User: The target is a cold-shock domain (CSD) protein from Bradyrhizobium: MQTGTVVSYSVEKGWGFIRPDNCDGMDLFVHISDLCDCTGADLVPGTRVSFDRRFNKRRSKYRAAEVRLIN

The starting design is a 74-residue minibinder: SMDREAIRRAIRRLEREEREYRRKLEVLMARRRALRAAGEETAESIRVERIIDRLVNMVMEIAYDIMELEEQLA

Predicted structure:
């Protein structure tokens, strides 16, 4: 489980990006299907979230999974 | 290297493809919700989770493709 901050999210498209707190490089893709107990409307820029990383082999990039709001 | 109108056409095509995946994901997410409420891990629940994962990866790939094309318009 990691934590980070929403950079952007499009309610229309159902995806956006999260910046991890640990600053190990890349912002992480987040899709509405990976949200837990929250909605895309909750993901305004600046929102604090917890998440797990999931690797996409074809893009050699992580996405955020099991995304939850935190305070 | 692509002209601007060709780039815009490519973006529109990718957006249409993403919408097709989005529709499939909506159905699968509803099914996943029902299966999770039942509380048991079954062959179907595992299969639905795998399909959702695969489709989300496809949408992720499309999103990066669109971003790369939009950079060419900048």
């Amino acid at each position: 489980m990691q934590t980070g901050t929403v950079v952007s999210y499009s309610v229309e498209k159902g995806w956006g990006f999260i910046r991890p707190d640990n600053c190990d490089g890349m912002d992480l893709f987040v899709h509405i299907s990976d949200l837990c107990d929250c909605t895309g409307a909750d993901l305004v820029p600046g929102t604090r979230v917890s998440f797990d990383r999931r690797f996409n082999k074809r893009r050699s990039k992580y996405r955020a999974a099991e995304v939850r709001l935190i305070n | 290297s692509m002209d601007r109108e060709a780039i815009r056409r490519a973006i529109r095509r990718l957006e249409r493809e993403e919408r097709e995946y989005r529709r499939k994901l909506e159905v699968l997410m509803a099914r996943r919700r029902a299966l999770r409420a039942a509380g048991e891990e079954t062959a179907e629940s595992i299969r639905v989770e795998r399909i959702i994962d695969r489709l989300v990866n496809m949408v992720m790939e499309i999103a990066y493709d669109i971003m790369e094309l939009e950079e060419q318009l900048a």

Where do they meet?

Model: The target offers an aromatic face, W15, F17, F29 and H31, bordered by N56 and the basic R54, R58, R59, K61 and R63. The binder's second helix lies across this surface, while its first reaches target E12, I32 and S33. All structures and binding effects here are computed, not measured. Each mutant is compared with the template, the best design so far.

User: With N57Q+M60Y, would the binder hold the target more firmly?

Model: No, far less firmly, by prediction. Binder N57 hydrogen-bonds to target N56 and R63, whereas Q57 reaches only N56. Binder M60 lies against target F29, N56, K61 and R63; Y60 trades the last two for R59. Losing touch with R63 may matter, but neither replacement can be blamed individually.

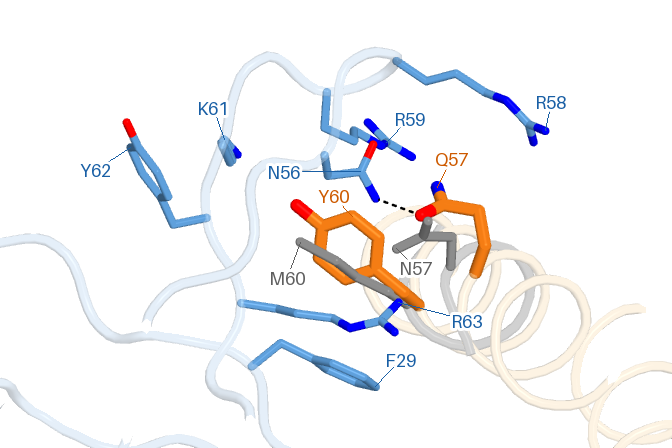
N57Q+M60Y near target F29, N56 and R63, with old side chains gray, new ones orange and target residues blue. Only one of the repeated predictions is pictured each time, with dashes for its possible hydrogen bonds; the text goes by what most predictions agree on, which may be fewer bonds.

User: Rate E68Y as positive, negative or null for affinity.

Model: Null, the model suggests. Binder E68 forms a salt bridge with target R59, and tyrosine finds no lasting partner. That bridge seems dispensable, as exposed ion pairs often are. The template stays.

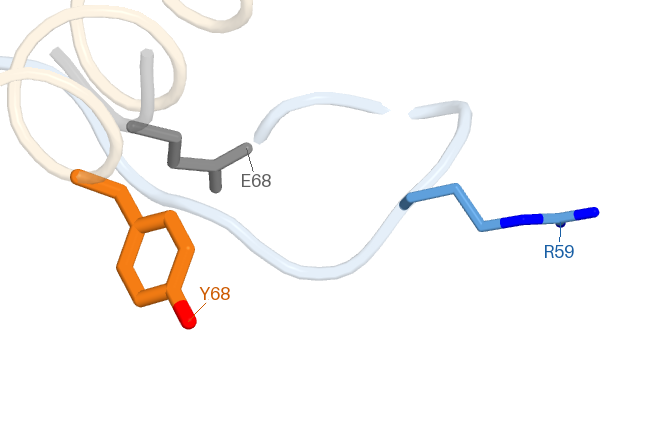
E68Y beside target R59.

User: Is M60I something I'd regret ordering?

Model: Probably; predicted binding gets much worse. Isoleucine keeps target F29 and R63 but loses N56 and K61, and gains elsewhere don't compensate. A branched, purely hydrocarbon side chain may be a poor match for this partly polar spot.

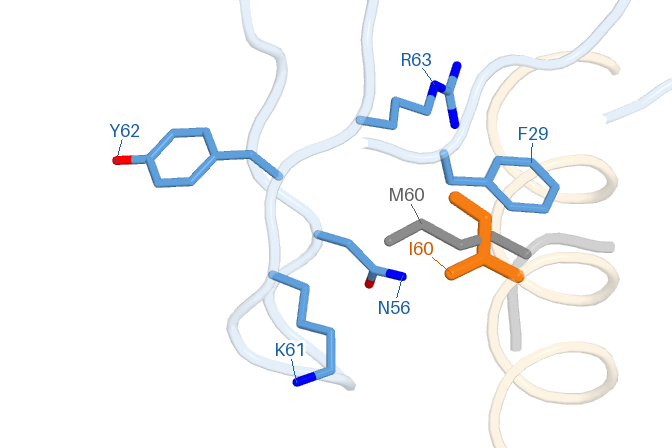
M60I among target F29, N56, K61 and R63.

User: What's the binding verdict on I52L?

Model: Indifferent: no real predicted change. Binder I52 only grazes target S33, and leucine has no stable contact. Binder L25 gains packing on target H31 while binder D53 loses its bridge to target R54. The template is unchanged.

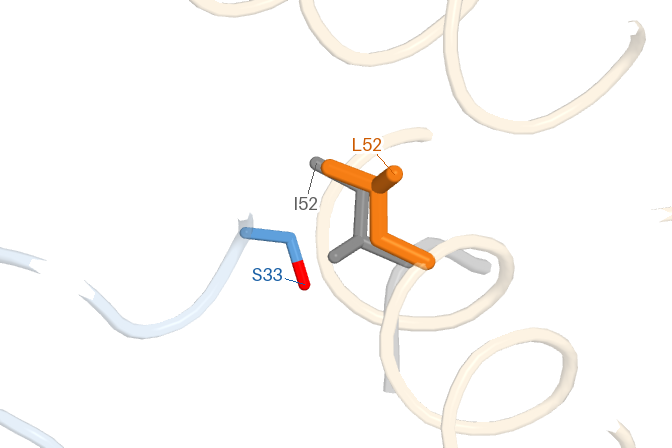
I52L near target S33.

User: Does M60D favor binding or disfavor it?

Model: Favors it, in the prediction, and this becomes the template. Aspartate gives up target K61 and R63 but still touches F29, hydrogen-bonds to N56 and forms a salt bridge with R59. A short acid plausibly satisfies these polar neighbors as hydrocarbon cannot. Binder M58 also settles against target R58.

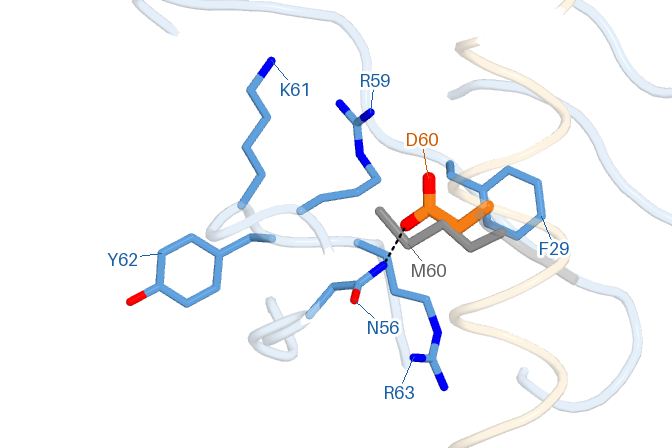
M60D with target F29, N56 and R59.

User: Would V59I tighten the hold?

Model: No, the modelled hold is weaker. In this template binder V59 rests on target W15 and F29, and so does isoleucine. The contacts don't explain the loss, though the extra carbon may crowd the rings.

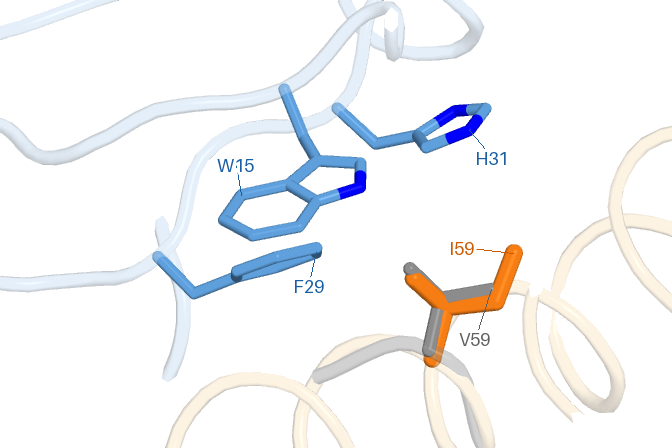
V59I against target W15, F29 and H31.

User: How would you rate M58I+V59W?

Model: Strongly negative, by prediction. The template has binder M58 on target R58 and binder V59 on target W15 and F29, but the mutant has no reliable docked arrangement. Tryptophan may be too bulky where even isoleucine costs something, although M58I could contribute.

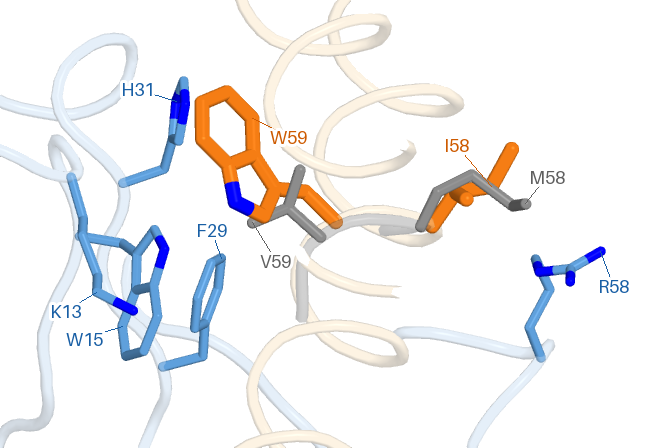
M58I+V59W with target W15, F29 and R58.

User: Would I regret ordering A63P+Y64A?

Model: Probably; computed binding falls sharply. Binder A63 sits on target W15 and F29, while proline touches W15 and F17. Binder Y64 covers target F17, M26 and R59 and hydrogen-bonds to the D27 backbone; alanine merely brushes R59. Binder M67 also leaves target F17. Both lost packing and proline's tendency to distort helices could be responsible.

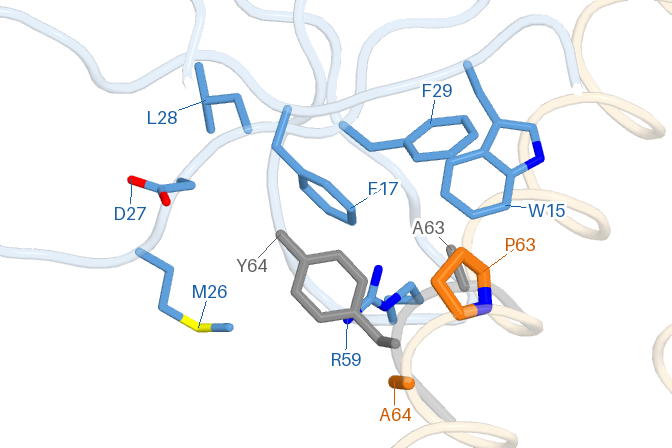
A63P+Y64A near target W15, F17, F29 and R59.

User: What's the verdict on V56A?

Model: Unfavorable: much weaker predicted binding. Binder V56 spans target H31 and R63, but alanine reaches only H31, and binder D60 loses its hydrogen bond to target N56. Valine's methyl groups probably fill space that keeps this stretch seated.

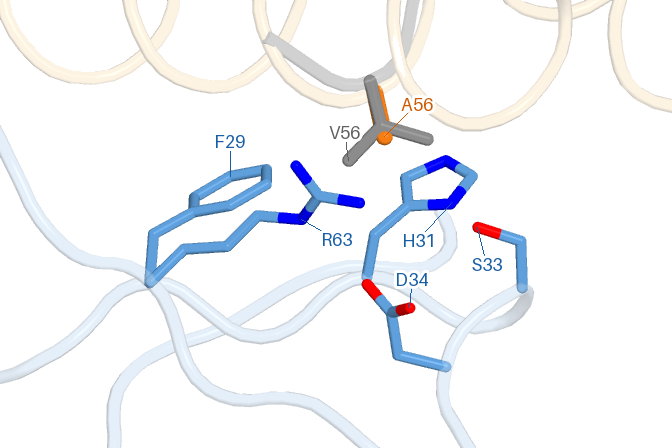
V56A near target H31 and R63.

User: Does A63L favor binding or disfavor it?

Model: Strongly disfavors it, in the model. Alanine fits against target W15 and F29, whereas with leucine no convincing complex emerges. The helix probably passes too close to these rings to admit a larger side chain.

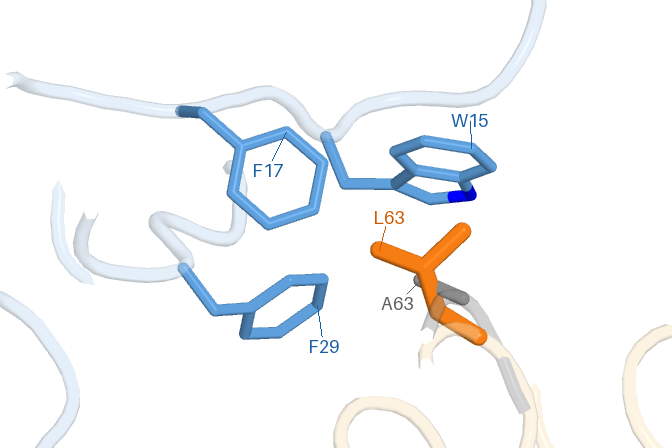
A63L beside target W15, F17 and F29.

User: Would E18N make the binder hold more firmly?

Model: No, less firmly, as predicted. Binder E18 hydrogen-bonds to target W15, while the shorter asparagine bonds to the K13 backbone instead. Binder R22 and R32 also lose packing on target K13 and S33, respectively. Glutamate's reach and charge may suit the tryptophan's ring NH.

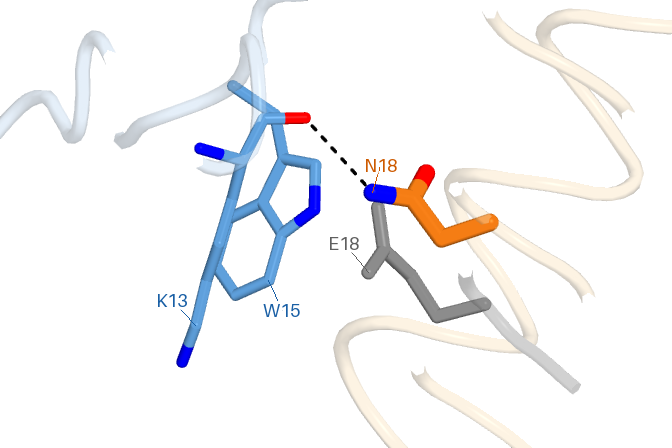
E18N with target K13 and W15.

User: Rate L25F+E71A for affinity.

Model: Positive, by prediction, so both replacements join the template. Binder L25 hardly reaches target H31, but phenylalanine packs against it. Position 71 has no steady partner before or after. Binder R22 gains a salt bridge to target E12 and binder V56 reaches target F29, though binder Y64 lets go of target F17 and D27. The new ring contact is a plausible cause, but no mutant separates the two replacements.

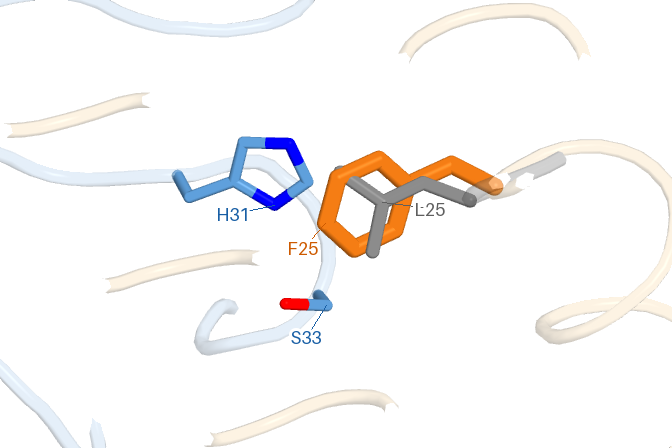
L25F near target H31 and S33.

User: Is R22K+Y64E an order I'd regret?

Model: Probably; predicted binding is far worse, with no dependable placement on the target. In the template, binder R22 engages both backbone and side chain of target E12 and leans on K13, while binder Y64 lies along target R59. Lysine keeps the charge but has fewer hydrogen-bonding options, and glutamate lacks a ring. Either could matter.

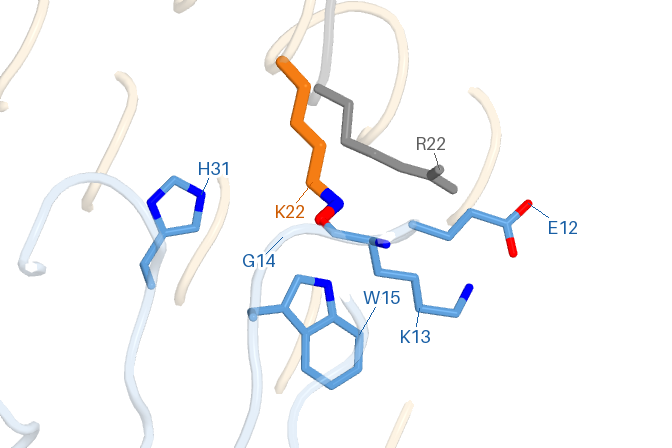
R22K near target E12 and K13.

User: What's the verdict on M58A?

Model: Unfavorable: weaker computed binding. Methionine lies against target R58, which alanine no longer holds. Binder E61 loses packing there too, and binder N57 and D60 lose hydrogen bonds to target N56. The long side chain may steady this whole edge of the site.

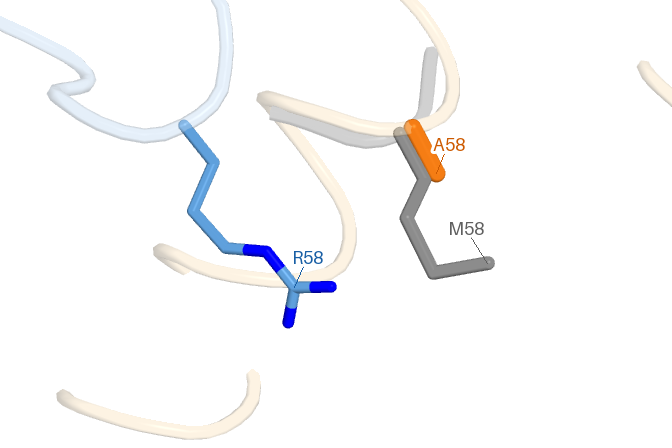
M58A beside target R58.

User: Does D60E+E61S favor binding or disfavor it?

Model: The prediction disfavors it. E60 keeps target F29 and N56 but lacks aspartate's salt bridge to R59. Serine at 61 still touches target R59 but loses glutamate's bridge and packing with R58. Binder V59 also comes off target W15 and F29. Weaker charge pairing is a likely cause, though each replacement's share is unclear.

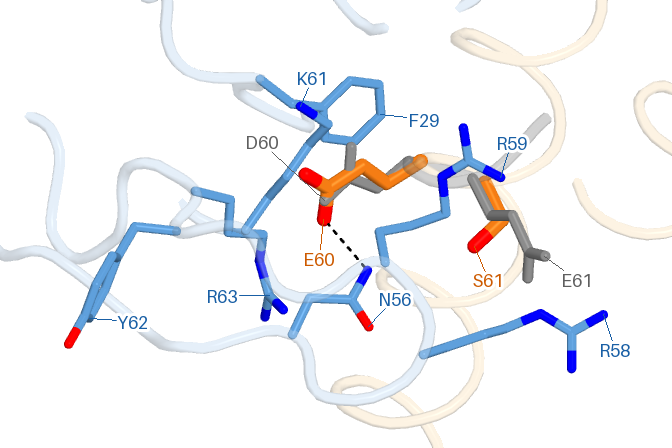
D60E+E61S with target F29, N56, R58 and R59.

User: Would N57V+A63L give a firmer hold?

Model: No, a far weaker one is predicted, without any trustworthy binding pose. Binder N57 touches target R58 and hydrogen-bonds to N56 and R63, and valine's side chain cannot form such bonds. A63L, at target W15 and F29, already had this effect alone on the previous template, so little can be concluded about valine.

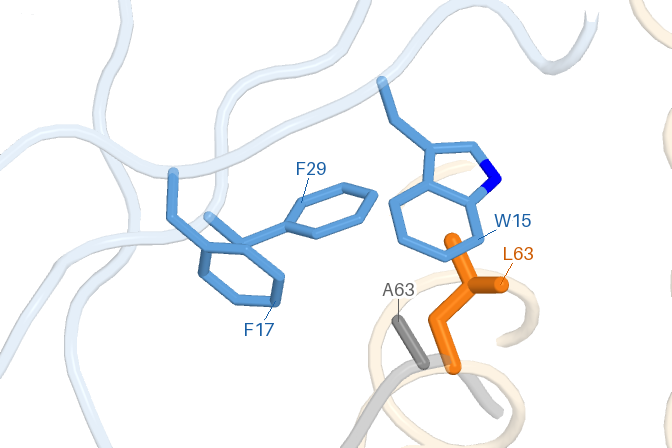
A63L near target W15, F17 and F29, with the mutant laid onto the earlier design's pose.

User: How do you rate N57A+D60E?

Model: Negative, the model suggests. Alanine only skims target N56 and R63, where asparagine made hydrogen bonds. E60 again keeps target F29 and N56 while missing the R59 bridge. That repetition hints that aspartate's length matters, but D60E never appears alone.

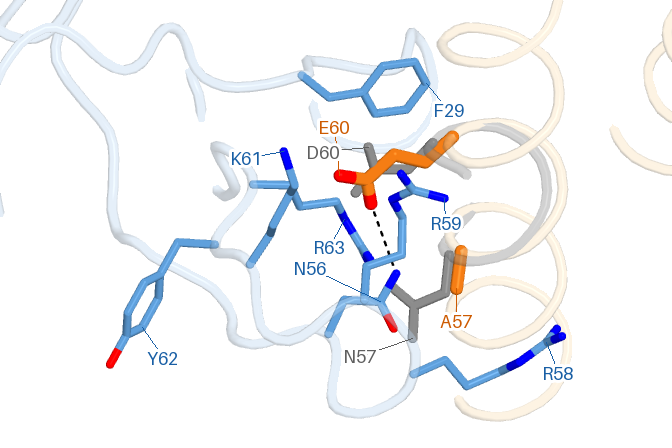
N57A+D60E among target F29, N56, R59 and R63.

User: Would I regret ordering E18Y+M58Y?

Model: Probably; modelled binding is much worse, and the binder shifts position. Y18 exchanges glutamate's hydrogen bond to target W15 for packing on it, and bonds to H31 and the K13 backbone. But Y58 loses target R58, binder F25 moves from target H31 to S33, and binder R22 loses its bridge to target E12. The new contacts seem to come at the expense of the overall fit.

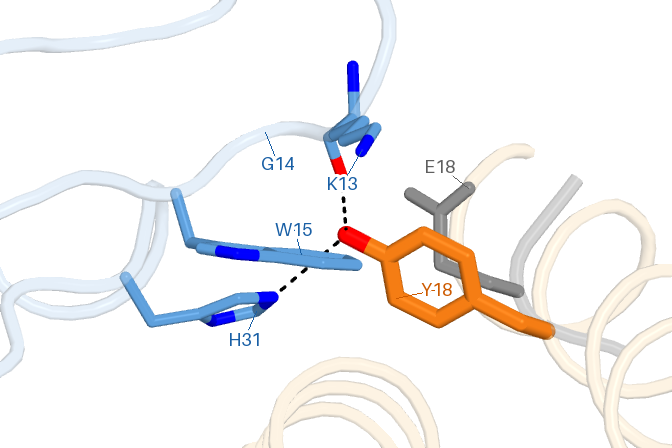
E18Y near target K13, W15 and H31, with the old binder laid onto the new pose.

User: What's the verdict on R8Y+V56A?

Model: Unfavorable: far weaker predicted binding. Binder position 8 has no stable target contact either way. Binder V56 now touches target F29, H31 and R63, and alanine retains only H31. Binder M58 also loses target R58. Since V56A alone was similarly costly, it is the likelier cause.

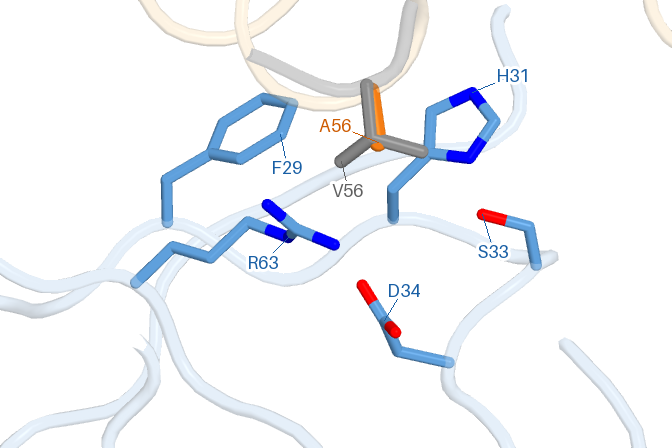
V56A near target F29, H31 and R63.

User: Which design comes out best, and what does this target want?

Model: The best carries L25F+M60D+E71A and is predicted to bind better than the start, with a confidently modelled interface: SMDREAIRRAIRRLEREEREYRRKFEVLMARRRALRAAGEETAESIRVERIIDRLVNMVDEIAYDIMELEAQLA

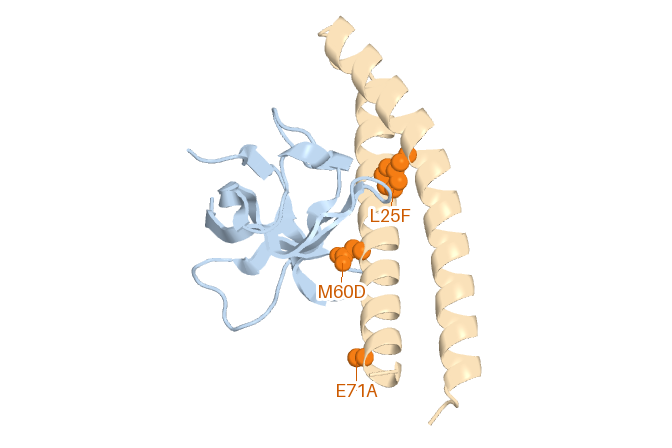
The whole final complex, with the target pale blue, the binder pale orange and side chains that differ from the start as orange spheres.

The predictions favor closely sized nonpolar side chains over the target's aromatic face: valine at binder positions 56 and 59, and alanine at 63. At the basic border they favor a short acid at binder 60, meeting target N56 and R59, and methionine at 58, against target R58. On the first helix, they favor binder E18 bonding to target W15.

Binder R22, F25, N57, E61 and Y64 also belong to the favored interface, though they change only in pairs, so their individual worth is less certain. Binder positions 52 and 68 tolerate the replacements tried.

The predictions argue against shrinking binder 56 or 58, enlarging 59 or 63, placing proline in the contact helix, or putting a purely hydrocarbon side chain at 60.